The target was a response regulator from an unclassified Mesorhizobium.

Target sequence: MDGEAAKSAFLGGIRVLIVEDEYFLADDLRKALVTQGAIVLGPVATAEPAIELLNSGQCDFAILDINLRGEQTFEIARESLAKGVPIAFATGYDQTAIPAELGGIRRFEKPLEFGSIVEFVAATAHDTQ

Starting minibinder sequence: SEKEINKEAREFVKEKFKGLDEIELENKVLVYELVYNGTDKDLEKFIESKNKKDVVKILEELRKEPPELLIYDLQLKKVRKYL

The two are predicted to dock like this:
Amino acid sequence: MDGEAAKSAFLGGIRVLIVEDEYFLADDLRKALVTQGAIVLGPVATAEPAIELLNSGQCDFAILDINLRGEQTFEIARESLAKGVPIAFATGYDQTAIPAELGGIRRFEKPLEFGSIVEFVAATAHDTQ
Amino acid sequence: SEKEINKEAREFVKEKFKGLDEIELENKVLVYELVYNGTDKDLEKFIESKNKKDVVKILEELRKEPPELLIYDLQLKKVRKYL
């Protein structure tokens, strides 16, 4: 019965890149993360702006939608991992072929359950610093 | 592809920025798409074809959304070098 209330900013200060080409979904995910205290980089839909944001050095986690731009998404994923930025995939119900070197990455099936994504980002970003 | 992106982007901007006339809407959609999908070459082309002060105003409006939208700051920096 600690008298100090837990902070409402569950993701406080975690900088999350969103790569998602569905405008409304990307904005909904952004709002969900920001409500929990995250700082969102983007959203963006393509590799060039995503990699520019990764190169800024301010990215702690990336959430990548693979369904509509699979090869660009895998390029972004490889760049994220090369920079030590943990990632998760957002996927549709159909199985997109994921390269073997990316096969261990956490996947969240659409329709996205934002609470689960928030929990994973918090656990993963804290573990990697 | 390009037309599909324009349609969804138009719907999104229309929902986000109510009360725009058609010219304001079209300009906001184009800038939003450039931030979301575009390359530096696409941005340069757009700046050359449009009123640069209007592009800056639109980016500043988009930037006023949640703090730390780094992508808009990067785009503003690029546009201001042309002004």

All structures and binding effects here were predicted by a model, and experiments might show otherwise.

The first mutant carried P66→W, at a binder loop position that had no steady contact with the target. Affinity was expected to stay about the same, so the starting sequence remained the working design. The tryptophan lay against target R30, but covering that arginine with a ring apparently added little.

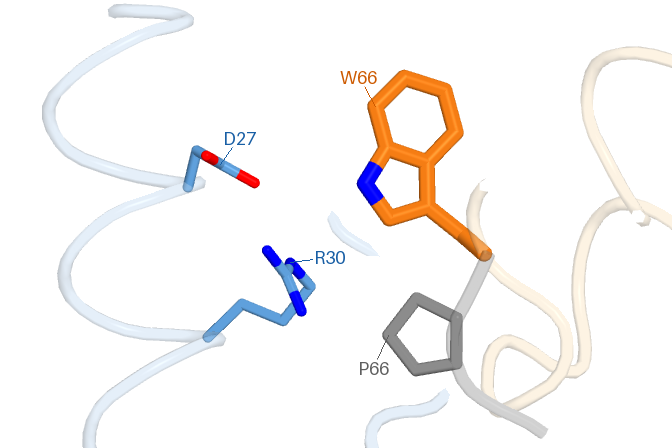
P66→W near target D27 and R30, with the old side chain in gray, the new one in orange and target residues in blue. Each close-up shows one of several predicted models, with close polar atoms joined by dashes; the description keeps to bonds found in a majority of the models.

In binder helix 1, A9→M lengthened a small side chain that rested against target Y23. This was expected to reduce affinity, and it was not kept. The mutant could not be placed on the target with confidence; possibly there was too little room for methionine beside the tyrosine ring.

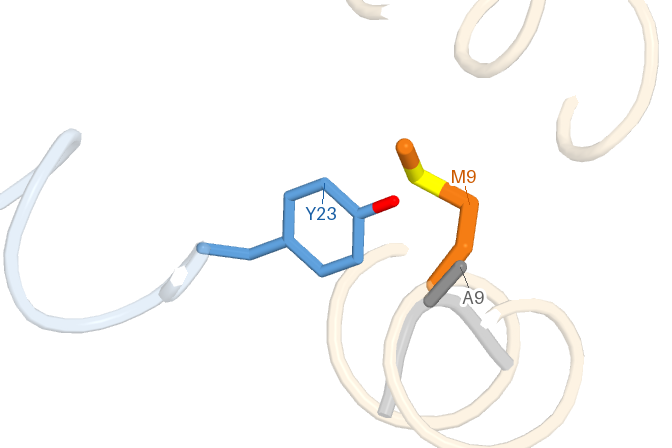
A9→M beside target Y23.

R10→K exchanged one positive residue for another at a helix 1 site with no lasting target contact. No real change in affinity was predicted, and R10 stayed. The lysine also remained clear of the target, consistent with a position outside the interface.

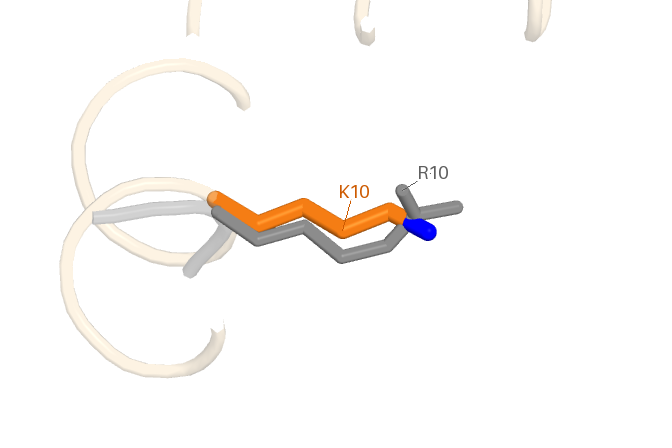
R10→K, with no target residue close enough to be drawn.

F12→R and L70→F were tried together. Binder F12, in helix 1, had leaned on target Y23, F24 and D27, while L70, in helix 5, had touched target L53. The pair was expected to reduce affinity and was dropped. No reliable pose emerged. Putting a charge in place of a ring within an aromatic cluster was a plausible cost, though the two mutations could not be separated.

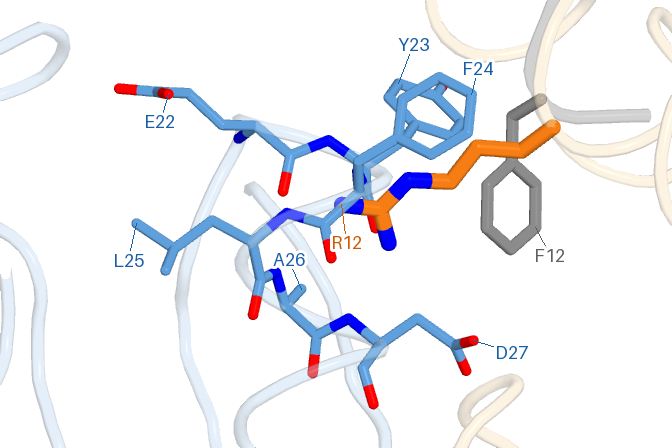
F12→R laid onto the earlier design's pose, with target Y23, F24 and D27 among the residues drawn.

The next mutant combined P66→E and L69→N in the binder loop before helix 5. The proline had no stable partner, and the leucine only grazed target V40 and G42. Together they were expected to enhance affinity greatly, and this became the working design. E66 formed a salt bridge with target R30, while N69 sat against target L41 and hydrogen-bonded to the backbone of target G42. Nearby, binder L70 moved from target L53 to Q58, and binder L74 picked up target L53. The loop probably benefited from trading loose contact for specific polar pairing, although neither mutation was tested alone.

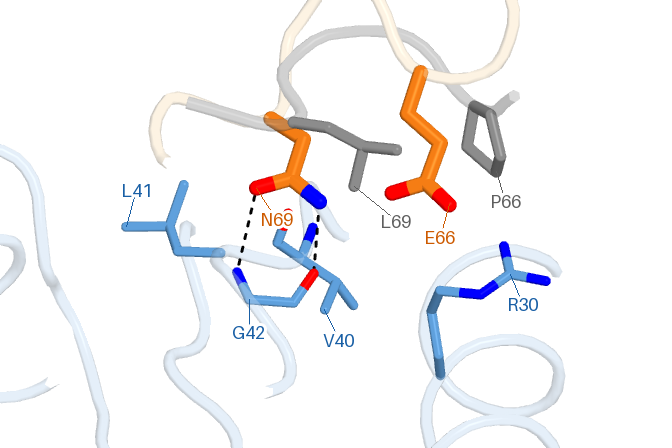
P66→E and L69→N with target R30, V40, L41 and G42.

E11→V altered a helix 1 residue lying against target F24, and L70→T shortened a helix 5 residue that touched target L41 and Q58. A large reduction in affinity was expected, so neither was retained. V11 still met target F24, but T70 reached only target L41, which binder N69 no longer touched. Binder E66 also came close to the like charge of target D27. The smaller, β-branched threonine may have unsettled the neighboring loop, though the valine could have contributed.

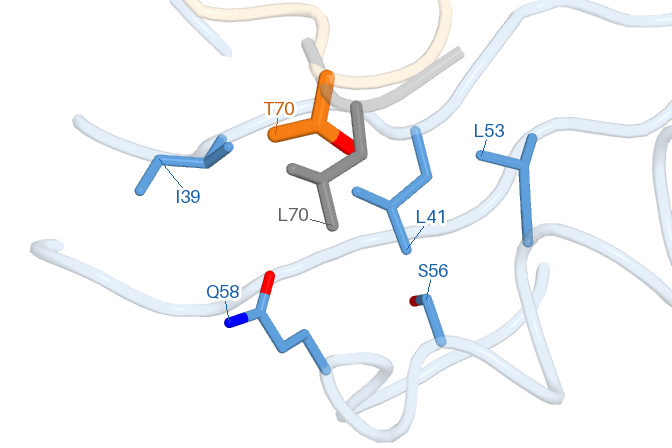
L70→T with target I39, L41, L53, S56 and Q58.

E15→F was paired with Y36→I. In helix 1, E15 had touched target F24; in helix 2, Y36 had spread across target D21, Y23, P43 and A45 and hydrogen-bonded to the backbones of target E20 and A45. This mutant was expected to reduce affinity sharply and was set aside. F15 stayed on target F24, whereas I36 held only the contact with target Y23 and the backbone bond to target A45. Isoleucine likely could not fill the space of the broad ring.

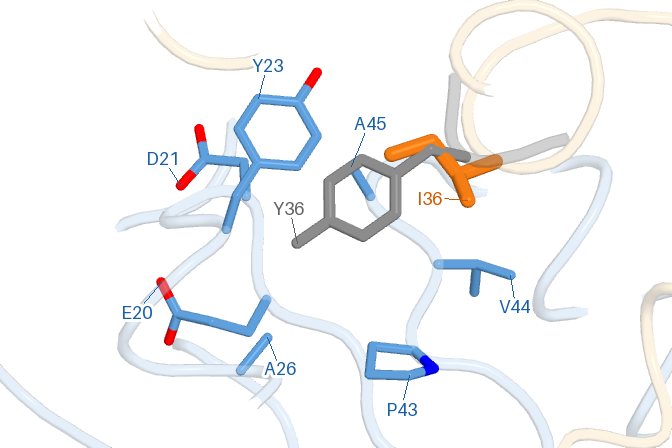
Y36→I among target residues including E20, D21, Y23, P43 and A45.

K57→A trimmed a lysine in binder helix 4 that did not engage the target. The mutation was expected to enhance affinity, and it joined the working design. Alanine made no steady contact either, so the interface did not explain the gain. Its strong preference for helices might have steadied the binder's fold.

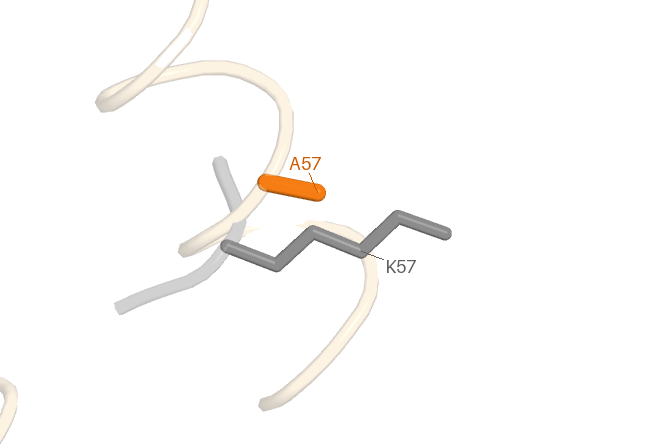
K57→A, with no target residue within drawing distance.

F12→S and I71→V shrank two hydrophobic binder residues: F12 had rested on target Y23, F24 and D27, and I71, in helix 5, on target G42, V44 and L53. Predicted affinity was greatly reduced, and the working design stood. S12 hydrogen-bonded to target Y23 but lost the ring's contacts, and V71 no longer reached target V44. The salt bridge from binder K16 to target D27 also disappeared. Lost nonpolar burial at either site, or both, was the likely cause.

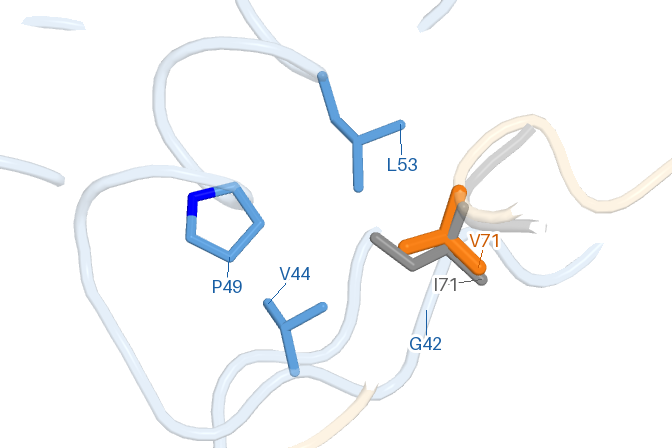
I71→V facing target G42, V44, P49 and L53.

N69→T came with L70→K. The loop asparagine had hydrogen-bonded to the backbones of target V40 and G42 and touched target L41, while the leucine had met target Q58. The combination was expected to reduce affinity severely and was discarded. T69 lay against target R30 without those hydrogen bonds. K70 contacted target I39 and L41 and made a main-chain bond with target V40, but this rearrangement seemed a poor substitute for the asparagine's hold on the target backbone.

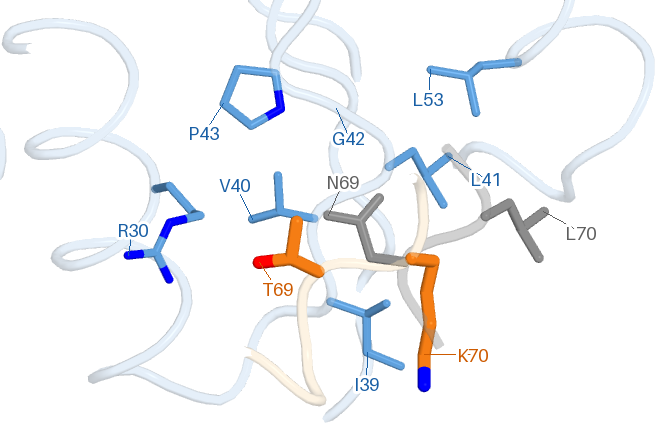
N69→T and L70→K near target R30, I39, V40, L41 and G42.

E33→R reversed the charge of a helix 2 residue that only brushed target Y23. The prediction left affinity essentially unchanged, and E33 was retained. Arginine was just as peripheral, suggesting that charge mattered little here. Binder Y36 gained a hydrogen bond to target D27 and lost contact with target A26.

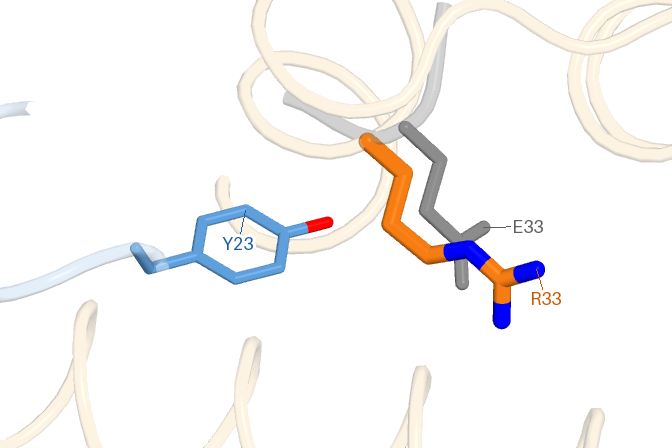
E33→R next to target Y23.

Also in helix 2, Y32→L was combined with N37→H. Y32 had made only glancing contact with target Y23, and N37 had a backbone hydrogen bond with target T46. These mutations were expected to enhance affinity, and both entered the working design. L32 settled against target Y23, while H37 hydrogen-bonded to that tyrosine, pressed on target A45 and T46, and preserved the backbone bond. A closer fit around target Y23 probably outweighed the loss of the salt bridge between binder E66 and target R30, though each mutation's share was unknown.

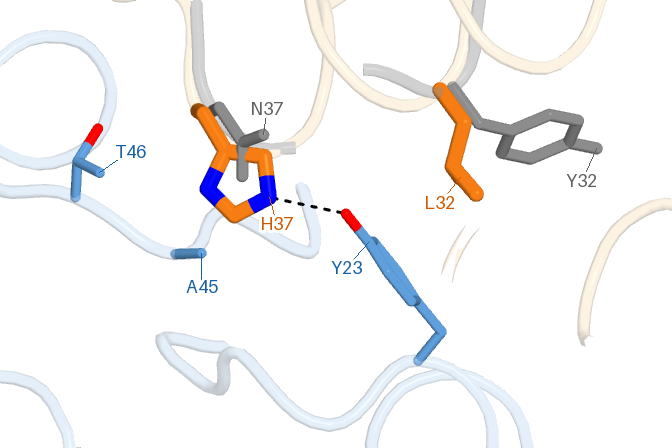
Y32→L and N37→H with target Y23, A45 and T46.

N69→R and L70→E introduced opposite charges where the loop met helix 5. N69 had been bonded to the target backbone at V40 and G42, beside target L41, and L70 had touched target Q58. Affinity was expected to be much reduced, so the pair was not adopted. R69 stretched over target R30, G42 and P43, bonding to the backbones of the latter two but not to target V40. E70 formed a salt bridge with target R15 and touched target L41. The new contacts did not readily explain the drop, though a flexible, positive side chain beside target R30 may have fitted less well than a compact amide.

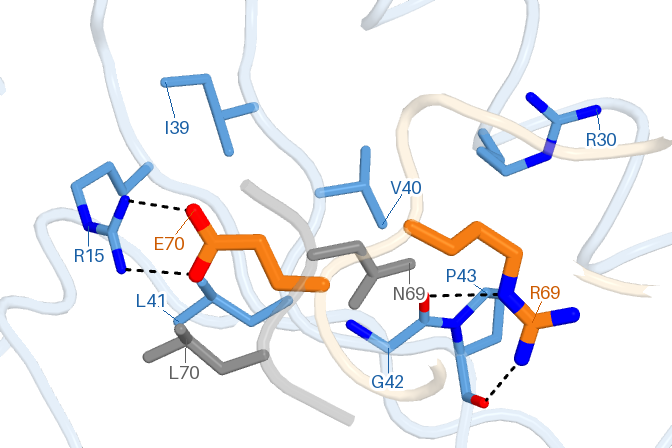
N69→R and L70→E with target residues including R15, R30, V40, G42 and P43.

V35→S in helix 2 and Q75→M in helix 5 changed residues on the fringe of the interface: the valine skimmed target P43 and V44, and the glutamine target P49. The mutant was expected to reduce affinity substantially and was not carried forward. S35 only grazed target V44 and P49, M75 had no steady partner, and binder N69 lost its bond to target V40. The direct contacts were too slight to account for this; valine may have supported the binder's own core.

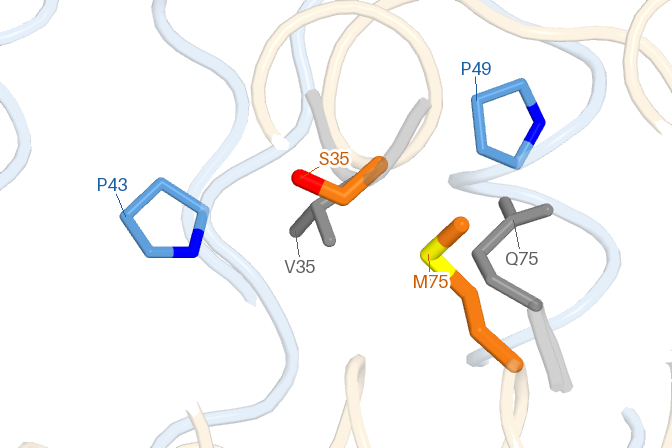
V35→S and Q75→M near target P43 and P49.

I71→W enlarged the helix 5 residue seated on target G42, V44 and L53. A steep reduction in affinity was predicted, and isoleucine stayed. Tryptophan kept those partners and extended to target P49 and E52, but binder H37 lost its hydrogen bond to target Y23, and binder E68 left target I39. The bulky ring probably shifted the binder at the expense of contacts elsewhere.

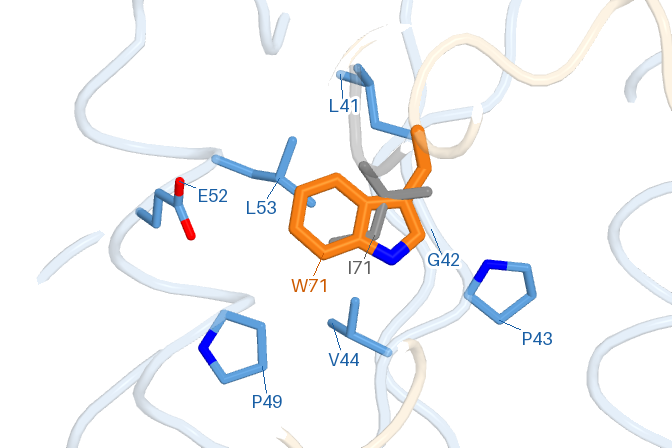
I71→W with target residues including G42, V44, P49, E52 and L53.

Y36→F removed the hydroxyl from the helix 2 ring lying across target Y23, A26, P43, V44 and A45, and E68→D shortened a loop residue touching target I39. Little effect on affinity was expected, leaving the working design as it was. F36 covered much the same patch, adding target E20 and D21, losing target V44 and keeping the backbone bond to target A45. D68 still reached target I39. The ring at position 36 thus appeared to matter more than its hydroxyl.

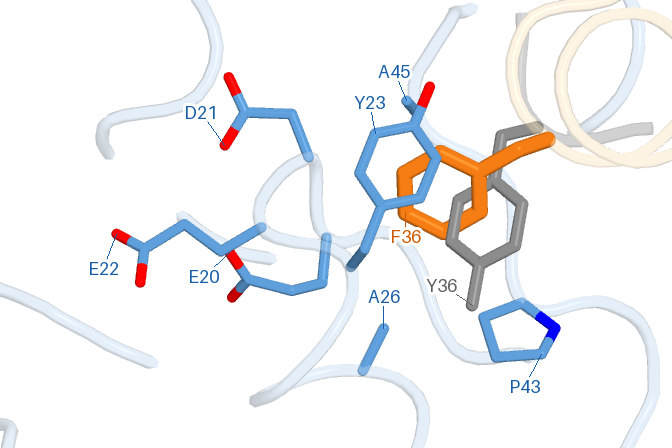
Y36→F with target residues including E20, D21, Y23, A26, P43 and A45.

E8→F and E15→L made two helix 1 glutamates hydrophobic; they had rested against target Y23 and F24, respectively. The pair was expected to reduce affinity, and both glutamates were kept. Each new side chain met the same partner as before, so the contacts offered no clear reason. These sites may have been exposed enough to suit polar residues.

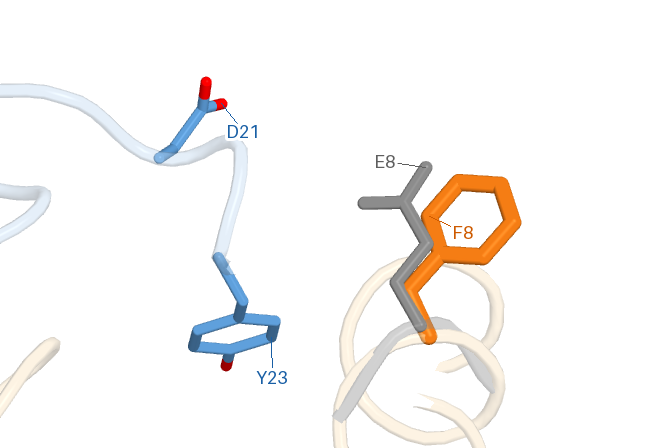
E8→F beside target D21 and Y23.

The best design in the series carried Y32→L, N37→H, K57→A, P66→E and L69→N. Its interface was modelled with confidence, and the mutations together were expected to enhance affinity greatly over the start.

Final sequence: SEKEINKEAREFVKEKFKGLDEIELENKVLVLELVYHGTDKDLEKFIESKNKKDVVAILEELRKEEPENLIYDLQLKKVRKYL

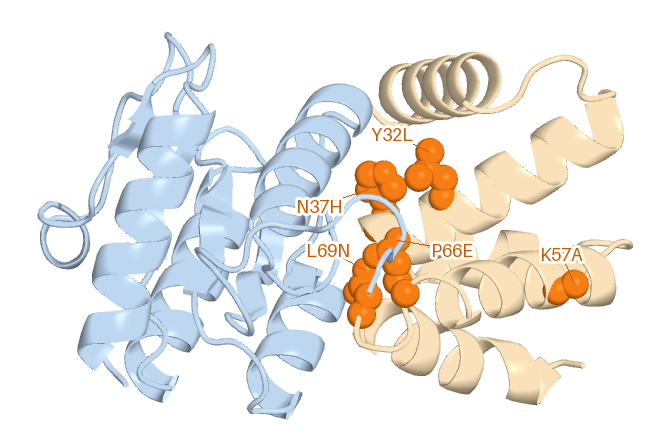
The final complex, with the target in pale blue, the binder in pale orange and side chains that differ from the start as orange spheres.

The predictions favored a binder that enclosed target Y23 and F24, with a small residue at binder position 9, an aromatic ring at 12, and leucine at 32 together with a hydrogen-bonding histidine at 37. Position 36 suited tyrosine or phenylalanine, spanning target Y23, P43 and A45 while its backbone bonded to target A45. Along target V40 to G42, they favored asparagine at binder position 69, its short amide pairing with the target backbone. Glutamate at 66 arrived with it, but its salt bridge did not persist. In helix 5, leucine at 70 and a medium-sized isoleucine at 71 were preferred, with binder L74 against target L53 and binder K78 pairing with target E48 and E52, although those two binder positions were never varied.

The predictions disfavored extra bulk at binder positions 9 and 71. With the caution that these mutations came in pairs, they also disfavored removing the rings at 12 or 36, replacing N69 or L70, making 8 and 15 hydrophobic, and combining serine at 35 with methionine at 75. Reaching more of the target was not enough to enhance predicted affinity, and preserving the fit around target Y23 and the bonds to the target backbone seemed to matter more.